Scientist: How does a small helical protein grip a surface where an aromatic ring and a few greasy side chains sit among charges and backbone groups that water already satisfies? That is the problem at this site on the human macrophage mannose receptor.

The target sequence is: GIPKCPEDWGASSRTSLCFKLYAKGKHEKKTWFESRDFCRALGGDLASINNKEEQQTIWRLITASGSYHKLFWLGLTYGSPSEGFTWSDGSPVSYENWAYGEPNNYQNVEYCGELKGDPTMSWNDINCEHLNNWICQIQKGQTPKPD

The starting 64-residue minibinder is: MSEMMKLYEKYKKQGKGKITLKDAKDYLEDLIEEKEDRPNITDEMIEEAKELVKLVEKDEAENQ

Predicted structure:
């Protein structure tokens, strides 16, 4: 049969990815590492955005949930000067939607990427230890493990 | 003008999409909670978010 996303996940129409937003109150927000581990415990990873269609899929989830202003961890993390930013799921960073002037924090402190949940859907780099909402991905046909 | 207020005005003009009272209140609450940790959140943004709540309240009252 044709692999599908679970009912409460948003399906990309052109790729194999399903996405789910995790918007939390202040005390339930997570660091990038905690968010990645959370998504991996489900069987997935933090979301990668590989093209405009996946970006539009996530925007539809934001509009459907009323999460218009919220900031979300993506799978973006700074690897090294030679690698730059990478996706935690191992996919190449070929599609980019950095906000103007971003990324701008190349220092000794490890930096990670967040999505602005506004119509620009732009990315910003920030300290990975910052507490944030997050977005998970799984593959079509996958059943997420209970959290 | 914030992206949230621009979105409100766009939806109102087009009649497509909607910012509910819950959405507007959640936005305001989030700005207040995040201000301490995010220096780009200003008092002006919070005041604009309060105004958005009032606008949406008025819209919902007029549609009942």
């Amino acid at each position: 049969g044709i692999p599908k996303c679970p009912e409460d996940w948003g399906a990309s129409s052109r790729t194999s990815l399903c996405f789910k937003l995790y918007a939390k109150g202040k005390h339930e927000k997570k660091t990038w590492f905690e968010s990645r581990d959370f998504c991996r415990a489900l069987g997935g990873d933090l979301a990668s955005i590989n093209n405009k269609e996946e970006q539009q899929t996530i925007w539809r989830l934001i509009t459907a949930s009323g999460s218009y202003h919220k900031l979300f961890w993506l799978g973006l993390t700074y690897g090294s000067p030679s690698e730059g930013f990478t996706w935690s799921d191992g996919s190449p960073v070929s599609y980019e939607n950095w906000a103007y002037g971003e990324p701008n924090n190349y220092q000794n402190v490890e930096y990670c990427g967040e999505l602005k949940g506004d119509p620009t859907m732009s990315w910003n780099d920030i300290n990975c230890e910052h507490l944030n909402n997050w977005i998970c991905q799984i593959q079509k046909g996958q059943t997420p493990k209970p959290d | 003008m914030s992206e949230m207020m621009k979105l409100y005005e766009k939806y109102k003009k087009q009649g497509k999409g909607k910012i509910t009272l819950k959405d507007a209140k959640d936005y305001l609450e989030d700005l207040i909670e995040e201000k301490e940790d995010r220096p780009n959140i200003t008092d002006e943004m919070i005041e604009e978010a309060k105004e958005l709540v009032k606008l949406v309240e008025k819209d919902e009252a007029e549609n009942q």

Colleague: Every structure and outcome here is predicted, not measured. Each round makes swaps in the working design, meaning the best binder so far.

Scientist: First come phenylalanine in place of Leu7 in helix 1, serine in place of Asp30 in helix 2, and alanine in place of Arg38 in the following loop. Leu7 rests against target Tyr68 and Pro119, Asp30 bonds to target His69 and Lys70, and Arg38 meets target Leu71, Glu114 and His130. Is that positive, negative or null for affinity?

Colleague: Strongly negative, by prediction, and no reliable binding arrangement emerges. Removing the salt bridges to target Lys70 and Glu114 could explain it, though the larger ring may contribute.

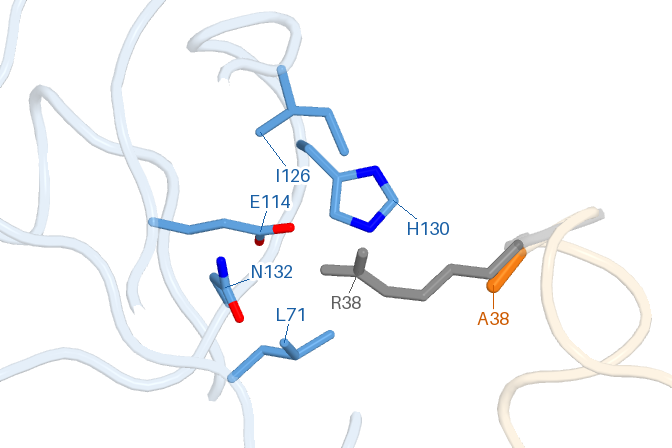
Alanine in place of Arg38 is overlaid on the earlier pose near target Leu71, Glu114 and His130, with the old side chain gray, the new one orange and target residues blue. Throughout, dashed lines are the polar contacts of just the one model drawn; only those that persist from model to model count as bonds in the text.

Scientist: In helix 2, take aspartate in place of Glu33 and threonine in place of Glu34. Glu33 grazes target Lys26, and Glu34 forms a salt bridge with target Lys29. What is the impact on binding strength?

Colleague: Predicted strength decreases. Asp33 settles against target Lys26, but Thr34 hardly reaches target Lys29. Binder Asp30 now pairs with that lysine and leaves target Lys70. Other contacts come and go, and the gains apparently fail to cover the losses.

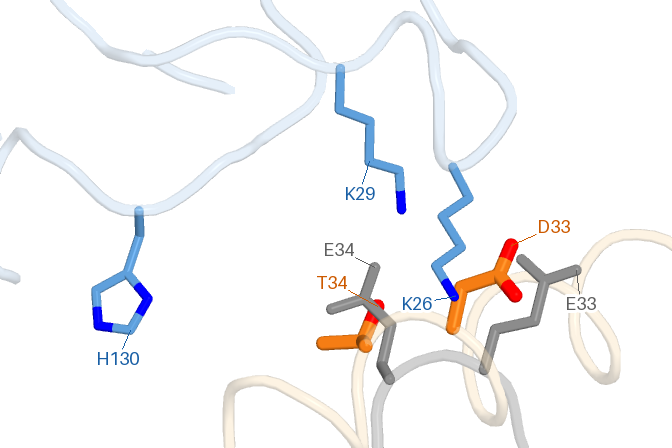
Threonine in place of Glu34 and aspartate in place of Glu33 appear with target Lys26, Lys29 and His130.

Scientist: What do proline in place of Lys18 and asparagine in place of Glu36 do to the interaction? Lys18, in the first loop, hydrogen-bonds through its backbone to target Tyr68. Glu36, in helix 2, has no lasting target contact.

Colleague: They loosen it greatly in the model, leaving the binder's placement uncertain. Proline restricts the backbone and lacks an amide hydrogen, so it may disturb that loop.

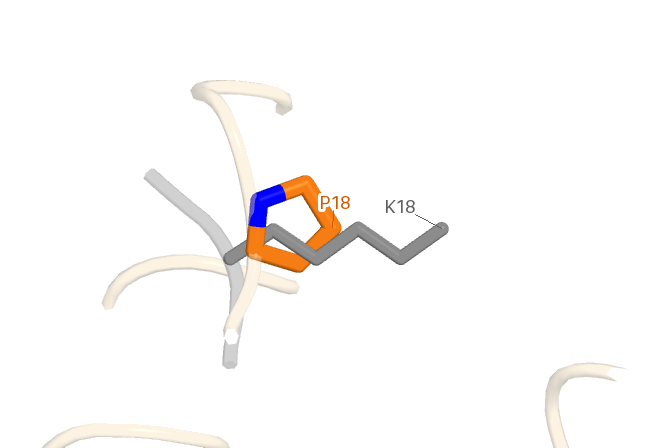
Proline in place of Lys18 is shown with no target residue close enough to draw.

Scientist: Consider methionine in place of that same Lys18, with phenylalanine in place of Tyr27, which leans from helix 2 onto target His69. Which way, if any, does binding move?

Colleague: Sharply downward, as computed, with no dependable complex. The binder gives up a charge and a hydroxyl together, and either might matter.

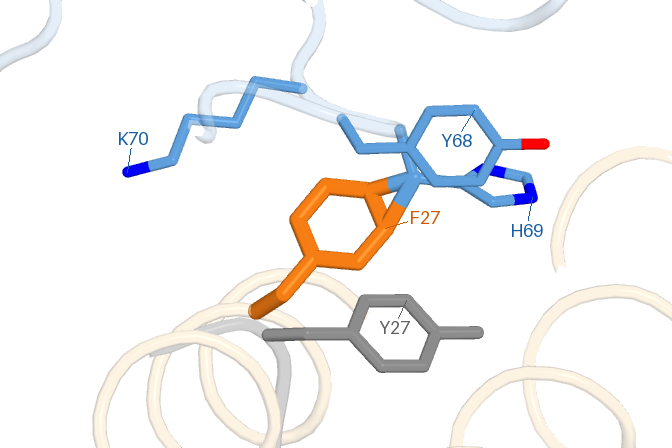
Phenylalanine in place of Tyr27 appears with target Tyr68, His69 and Lys70.

Scientist: I need something at least as good as the working design. Do arginine in place of Glu3, serine in place of Lys18 and leucine in place of Ile19 clear that bar? Glu3, in helix 1, touches target Asp118, and both loop residues contact target Tyr68.

Colleague: No, the prediction falls far short and gives no trustworthy placement. Arginine near an aspartate looks attractive, but its bulk or the altered loop could outweigh that attraction.

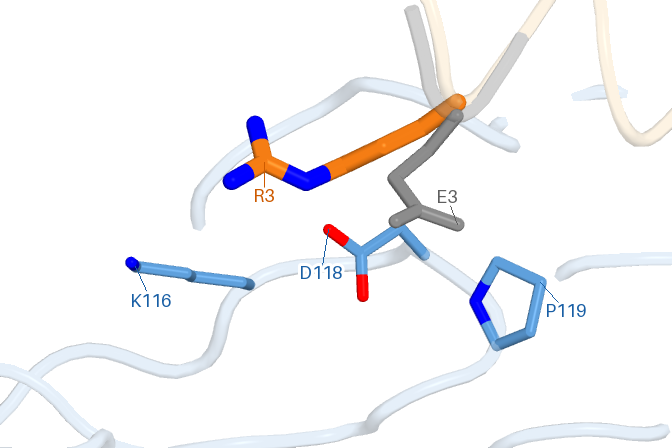
Arginine in place of Glu3 is overlaid on the earlier pose near target Lys116, Asp118 and Pro119.

Scientist: Are proline in place of Asp26, aspartate in place of Glu33 and alanine in place of Arg38 tolerated? The first two, in helix 2, brush target His69 and Lys26 respectively, while Arg38 pairs with target Glu114.

Colleague: No, much of the predicted affinity is lost, and the docking is unresolved. Proline probably disrupts the helix, and alanine again removes the arginine's salt bridge.

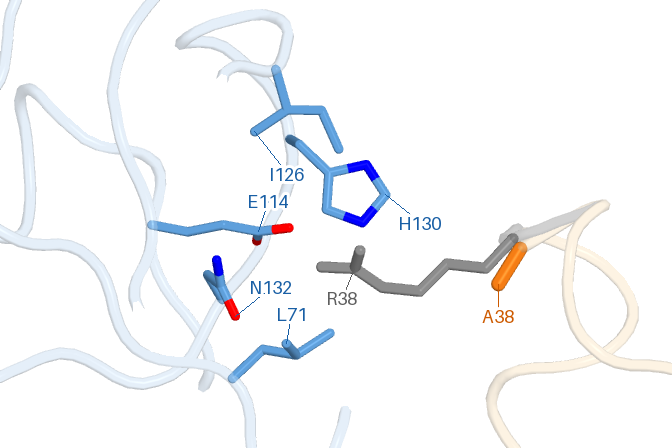
Alanine in place of Arg38 is overlaid on the earlier pose beside target Leu71, Glu114 and His130.

Scientist: Rate lysine in place of Glu9, glutamate in place of Asn40 and lysine in place of Glu51. They sit in helix 1, the second loop and helix 3, and none steadily touches the target.

Colleague: Positive for predicted affinity, so all three enter the working design. The new residues make no steady target contact either, so contacts don't explain the gain. The less negative overall charge is one possibility.

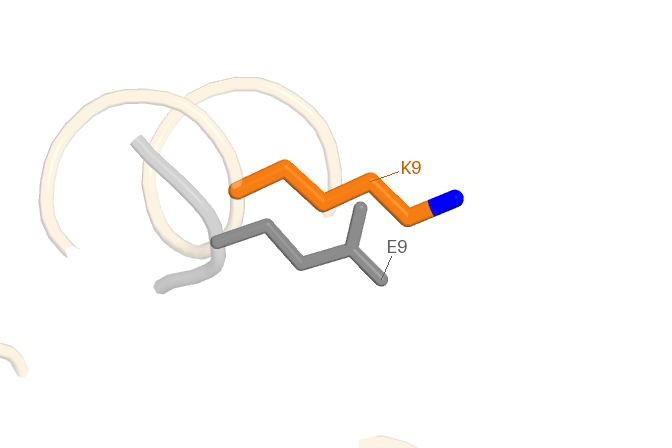
Lysine in place of Glu9 is shown with no target residue within drawing distance.

Scientist: What is the impact of alanine in place of Met4 and glutamine in place of Glu34? Met4 reaches from helix 1 to target Tyr68, and Glu34 pairs with target Lys29.

Colleague: Computed binding strength drops steeply, with no credible arrangement of the pair. Lost nonpolar packing, a lost charge pair, or both could be responsible.

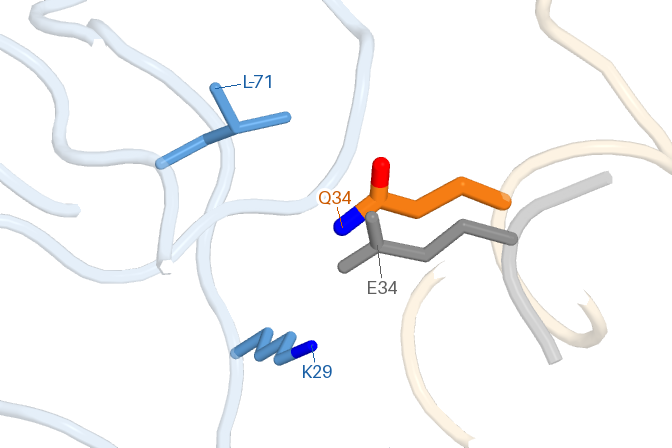
Glutamine in place of Glu34 appears with target Lys29 and Leu71.

Scientist: Now put asparagine in place of Asp30, again with glutamine in place of Glu34. Those acids pair with target Lys70 and Lys29 respectively, and Asp30 also hydrogen-bonds to target His69. What happens to the interaction?

Colleague: It tightens in the prediction, and both swaps are kept. The binder shifts position. Asn30 hydrogen-bonds to the target backbone at Gly66 and Tyr68, and Gln34 does so at target His69 and Leu71. Binder Asp23 gains a hydrogen bond to target Tyr68, which binder Leu7 leaves, while binder Glu3 and Met4 reach target Pro119.

Amides can donate hydrogen bonds where carboxylates cannot, which may suit this stretch of backbone. Gln34 also features in the previous round, so its company evidently matters.

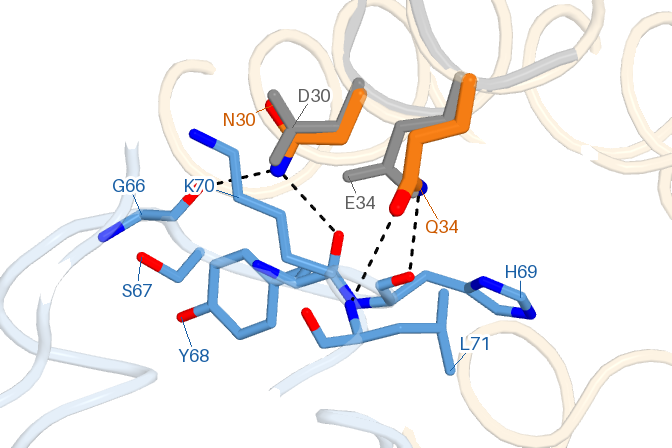
Asparagine in place of Asp30 and glutamine in place of Glu34 appear along target Gly66 through Leu71, with the old binder overlaid on the new pose.

Scientist: Which way does binding move with leucine in place of Glu3, glutamine in place of Glu36 and glutamine in place of Arg38? Glu3 now lies against target Asp118, Pro119 and Thr120, Glu36 pairs with target Lys26, and Arg38 engages target Leu71, Glu114 and Asn132.

Colleague: Far downward, the model suggests, with no clear placement. Neutral glutamines cannot preserve either salt bridge, which is a plausible cost, though the leucine's share is unknown.

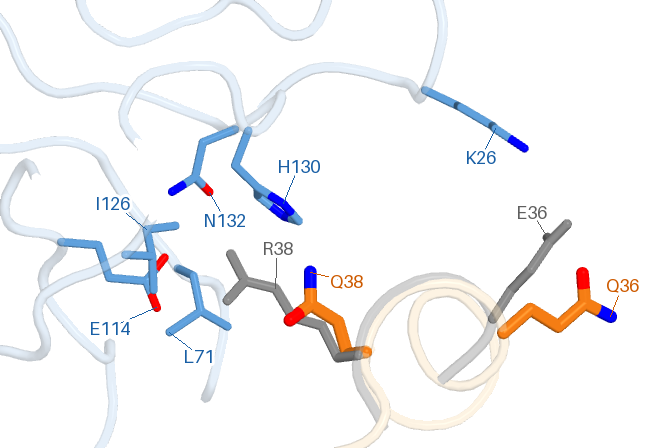
Glutamines in place of Arg38 and Glu36 are overlaid on the earlier pose near target Lys26, Glu114 and Asn132.

Scientist: Do glutamine in place of Asn30 and glutamate in place of Arg38 at least match the working design? Asn30 holds the target backbone, and Arg38 pairs with target Glu114.

Colleague: No, they are expected to fall well short, and the complex is too uncertain to read. Glutamate probably repels target Glu114, and the longer amide may overshoot its backbone partners.

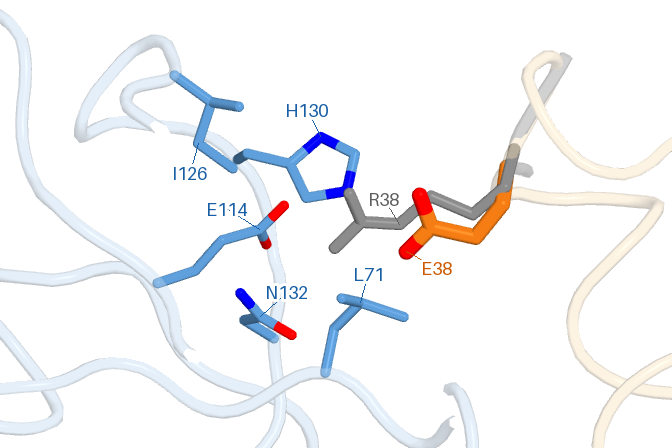
Glutamate in place of Arg38 is overlaid on the earlier pose near target Leu71, Glu114 and Asn132.

Scientist: Does helix 2 tolerate glycine in place of Asp23, proline in place of Asp26 and histidine in place of Gln34? On the target, the old residues meet Tyr68, Gly66 and the backbone of His69 and Leu71, respectively.

Colleague: No, modelled affinity falls heavily, and the binder finds no convincing seat. Glycine and proline both tend to destabilize helices, so the damage may extend beyond individual contacts.

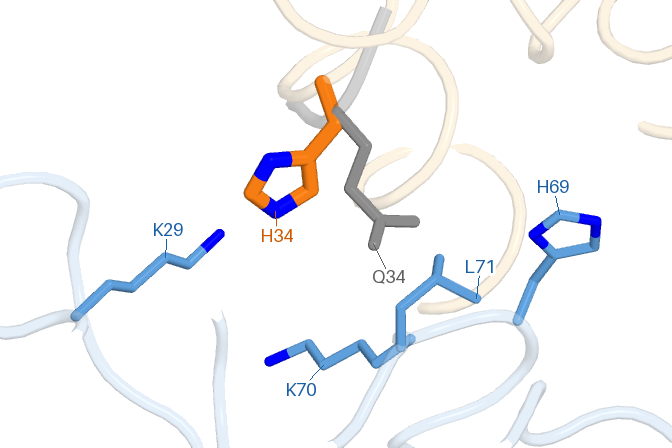
Histidine in place of Gln34 is overlaid on the earlier pose near target Lys29, His69 and Leu71.

Scientist: How would you rate phenylalanine in place of Thr20 with serine in place of Asp26? Thr20, in the first loop, has no regular target partner, while Asp26 rests on target Gly66.

Colleague: Strongly negative, as predicted, with no reliable structure to explain why. The contact at target Gly66 may matter, or the loop may accommodate a large ring poorly.

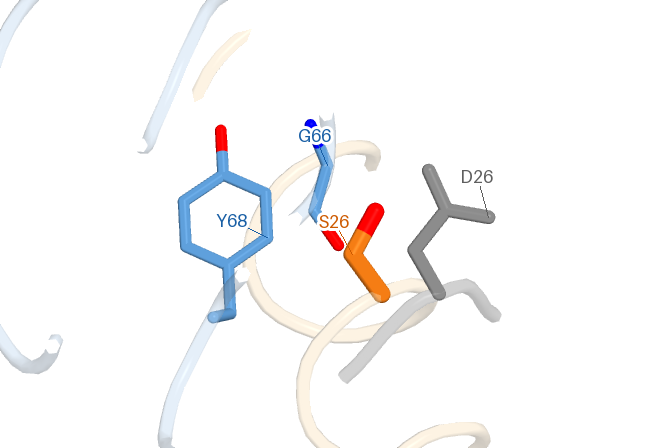
Serine in place of Asp26 is overlaid on the earlier pose near target Gly66 and Tyr68.

Scientist: Identify the impact of asparagine in place of Tyr27 and histidine in place of Ile41. Tyr27 lies against target Tyr68 and His69, and Ile41 skims that histidine from the second loop.

Colleague: Predicted binding strength decreases. Asn27 still touches target Tyr68 and hydrogen-bonds to target His69, while His41 makes only glancing contact. However, binder Gln34 loses its bond to the target's His69 backbone, and binder Arg38 its bond to target Asn132. The new hydrogen bond may not repay those losses and the missing ring.

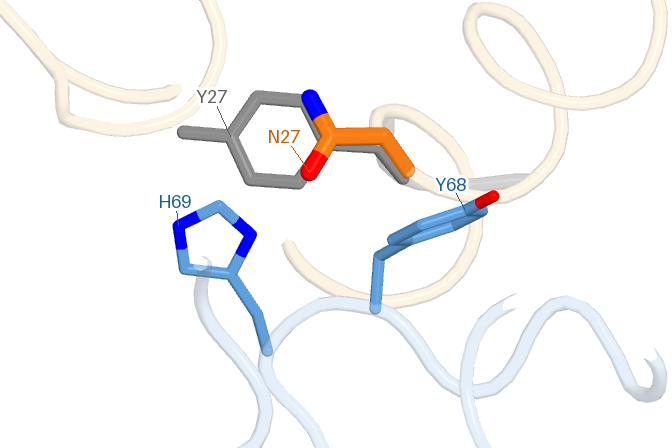
Asparagine in place of Tyr27 appears with target Tyr68 and His69.

Scientist: Say what asparagine in place of Glu3, valine in place of Leu7 and aspartate in place of Glu36 do to the interaction. Glu3 and Leu7 touch the target loop around Pro119, and Glu36 pairs with target Lys26.

Colleague: They loosen it markedly in the prediction, leaving the docking in doubt. Every replacement is shorter, so inadequate reach is a reasonable guess.

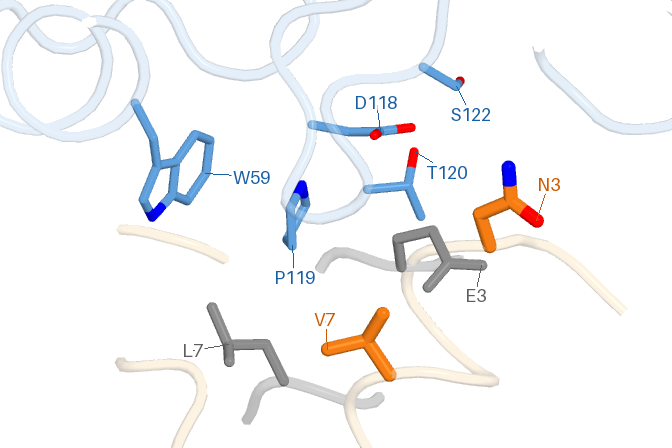
Asparagine in place of Glu3 and valine in place of Leu7 appear with target Trp59, Asp118, Pro119 and Thr120.

Scientist: In what direction do leucine in place of Gln34 and threonine in place of Ile41 move binding? Gln34 bonds to the target backbone at His69 and Leu71, and Ile41 just brushes target His69.

Colleague: Upward, by prediction, and both join the working design. Leu34 nestles against target Leu71, Thr41 has no steady target contact, and binder Arg38 loses its bond to target Asn132. Burying two leucines together may pay better than hydrogen bonds that compete with water, though the threonine could also contribute.

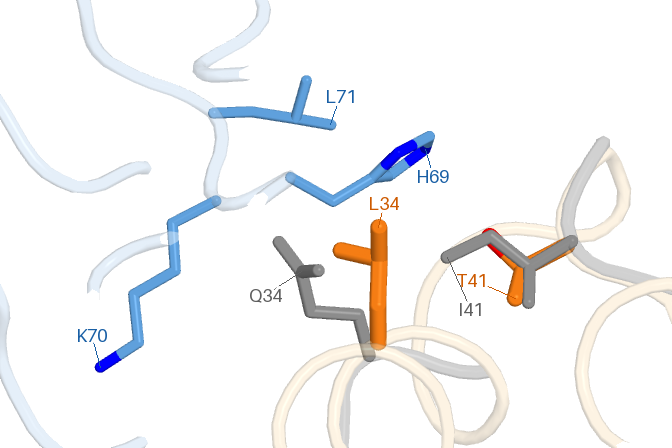
Leucine in place of Gln34 and threonine in place of Ile41 appear with target His69, Lys70 and Leu71.

Scientist: Do aspartate in place of Glu3, tyrosine in place of Met4 and aspartate in place of Glu33 clear the new bar? Glu3 spans target Asp118 to Thr120, Met4 touches target Tyr68 and Pro119, and Glu33 grazes target Lys24 and Lys29.

Colleague: No, predicted binding falls far below it, without a dependable placement. A rigid ring may not fit where flexible methionine does, and the shorter acids may lose reach or weaken their helices.

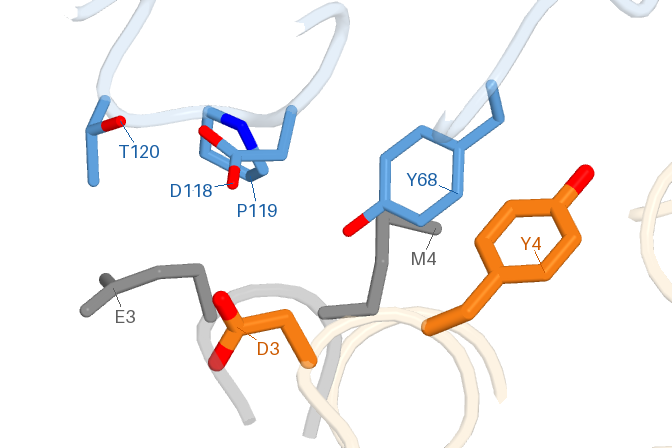
Aspartate in place of Glu3 and tyrosine in place of Met4 appear with target Tyr68, Asp118, Pro119 and Thr120.

Scientist: Are valine in place of Asp23, serine in place of Asp26 and threonine in place of Asn30 tolerated? Asp23 hydrogen-bonds to target Tyr68, Asp26 touches target Gly66, and Asn30 bonds to the backbone of both.

Colleague: No, the computed loss of affinity is large. Val23 lies against target Gly66 and Tyr68 without the hydrogen bond, and Ser26 scarcely reaches that glycine. Thr30 touches target His69 and bonds to target Lys70, abandoning the earlier backbone bonds. Binder Leu7 gains packing, while binder Met4 and Arg38 lose some. The missing hydrogen bonds around target Tyr68 seem a likely cause.

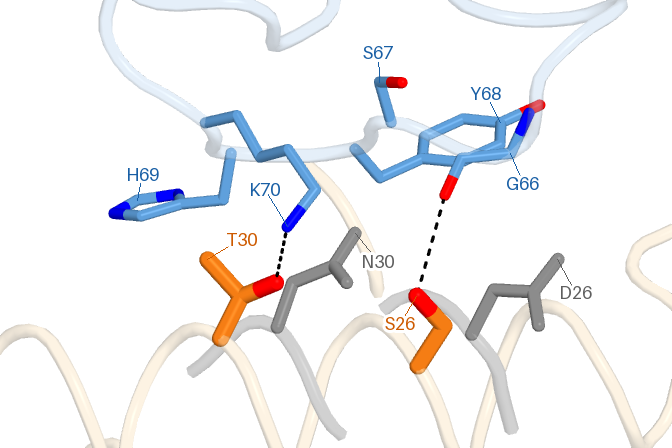
Threonine in place of Asn30 and serine in place of Asp26 appear along target Gly66 through Lys70.

Scientist: Rate phenylalanine in place of Tyr27, glutamine in place of Leu31 and glutamine in place of Glu33, all in helix 2. Tyr27 contacts target Tyr68 and His69, Leu31 presses on that histidine, and Glu33 skims target Lys24 and Lys29.

Colleague: Strongly negative for expected affinity, with no well-defined complex. A polar residue at position 31 may spoil the packing. Both variants carrying Phe27 fare badly, which raises suspicion about the missing hydroxyl without isolating it.

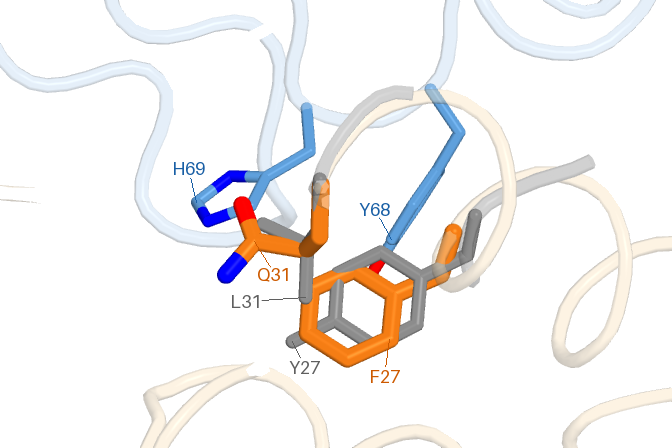
Phenylalanine in place of Tyr27 and glutamine in place of Leu31 appear with target Tyr68 and His69.

Scientist: Which design comes out best overall?

Colleague: The working design with Lys9, Asn30, Leu34, Glu40, Thr41 and Lys51. It is predicted to bind far better than the start, and its interface is modelled with confidence.

Its sequence is: MSEMMKLYKKYKKQGKGKITLKDAKDYLENLIELKEDRPETTDEMIEEAKKLVKLVEKDEAENQ

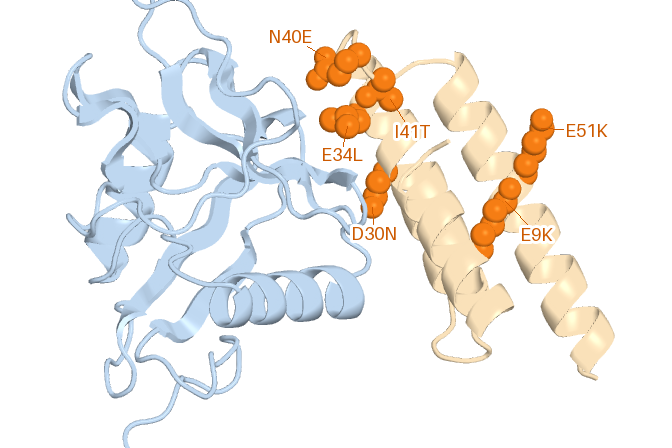
The whole final complex shows the target in pale blue and the binder in pale orange, with side chains that differ from the start as orange spheres.

Scientist: So what does this target want from a binder?

Colleague: The predictions favor a helix laid along target Gly66 to Leu71, offering short polar side chains first and nonpolar ones farther along. Binder Asp23 bonds to target Tyr68, Asp26 rests on target Gly66, and Asn30 supplies a short neutral amide for the target backbone. The ring of binder Tyr27 covers target Tyr68 and His69, while binder Leu31 and Leu34 meet target His69 and Leu71.

At the end of that helix, they favor a long positive side chain at binder position 38, where arginine pairs with target Glu114 and joins binder Asp37 in hydrogen-bonding to target His130. In helix 1, they favor the reach and flexibility of Glu3, Met4 and Leu7 around target Pro119.

Since the swaps always come in groups, each preference is an inference. With that caution, the predictions argue against removing or reversing the binder's charge at position 38, putting proline or glycine in helix 2, resizing the helix 1 contacts, altering the first loop, replacing Tyr27, or giving up the backbone hydrogen bonds of Asn30.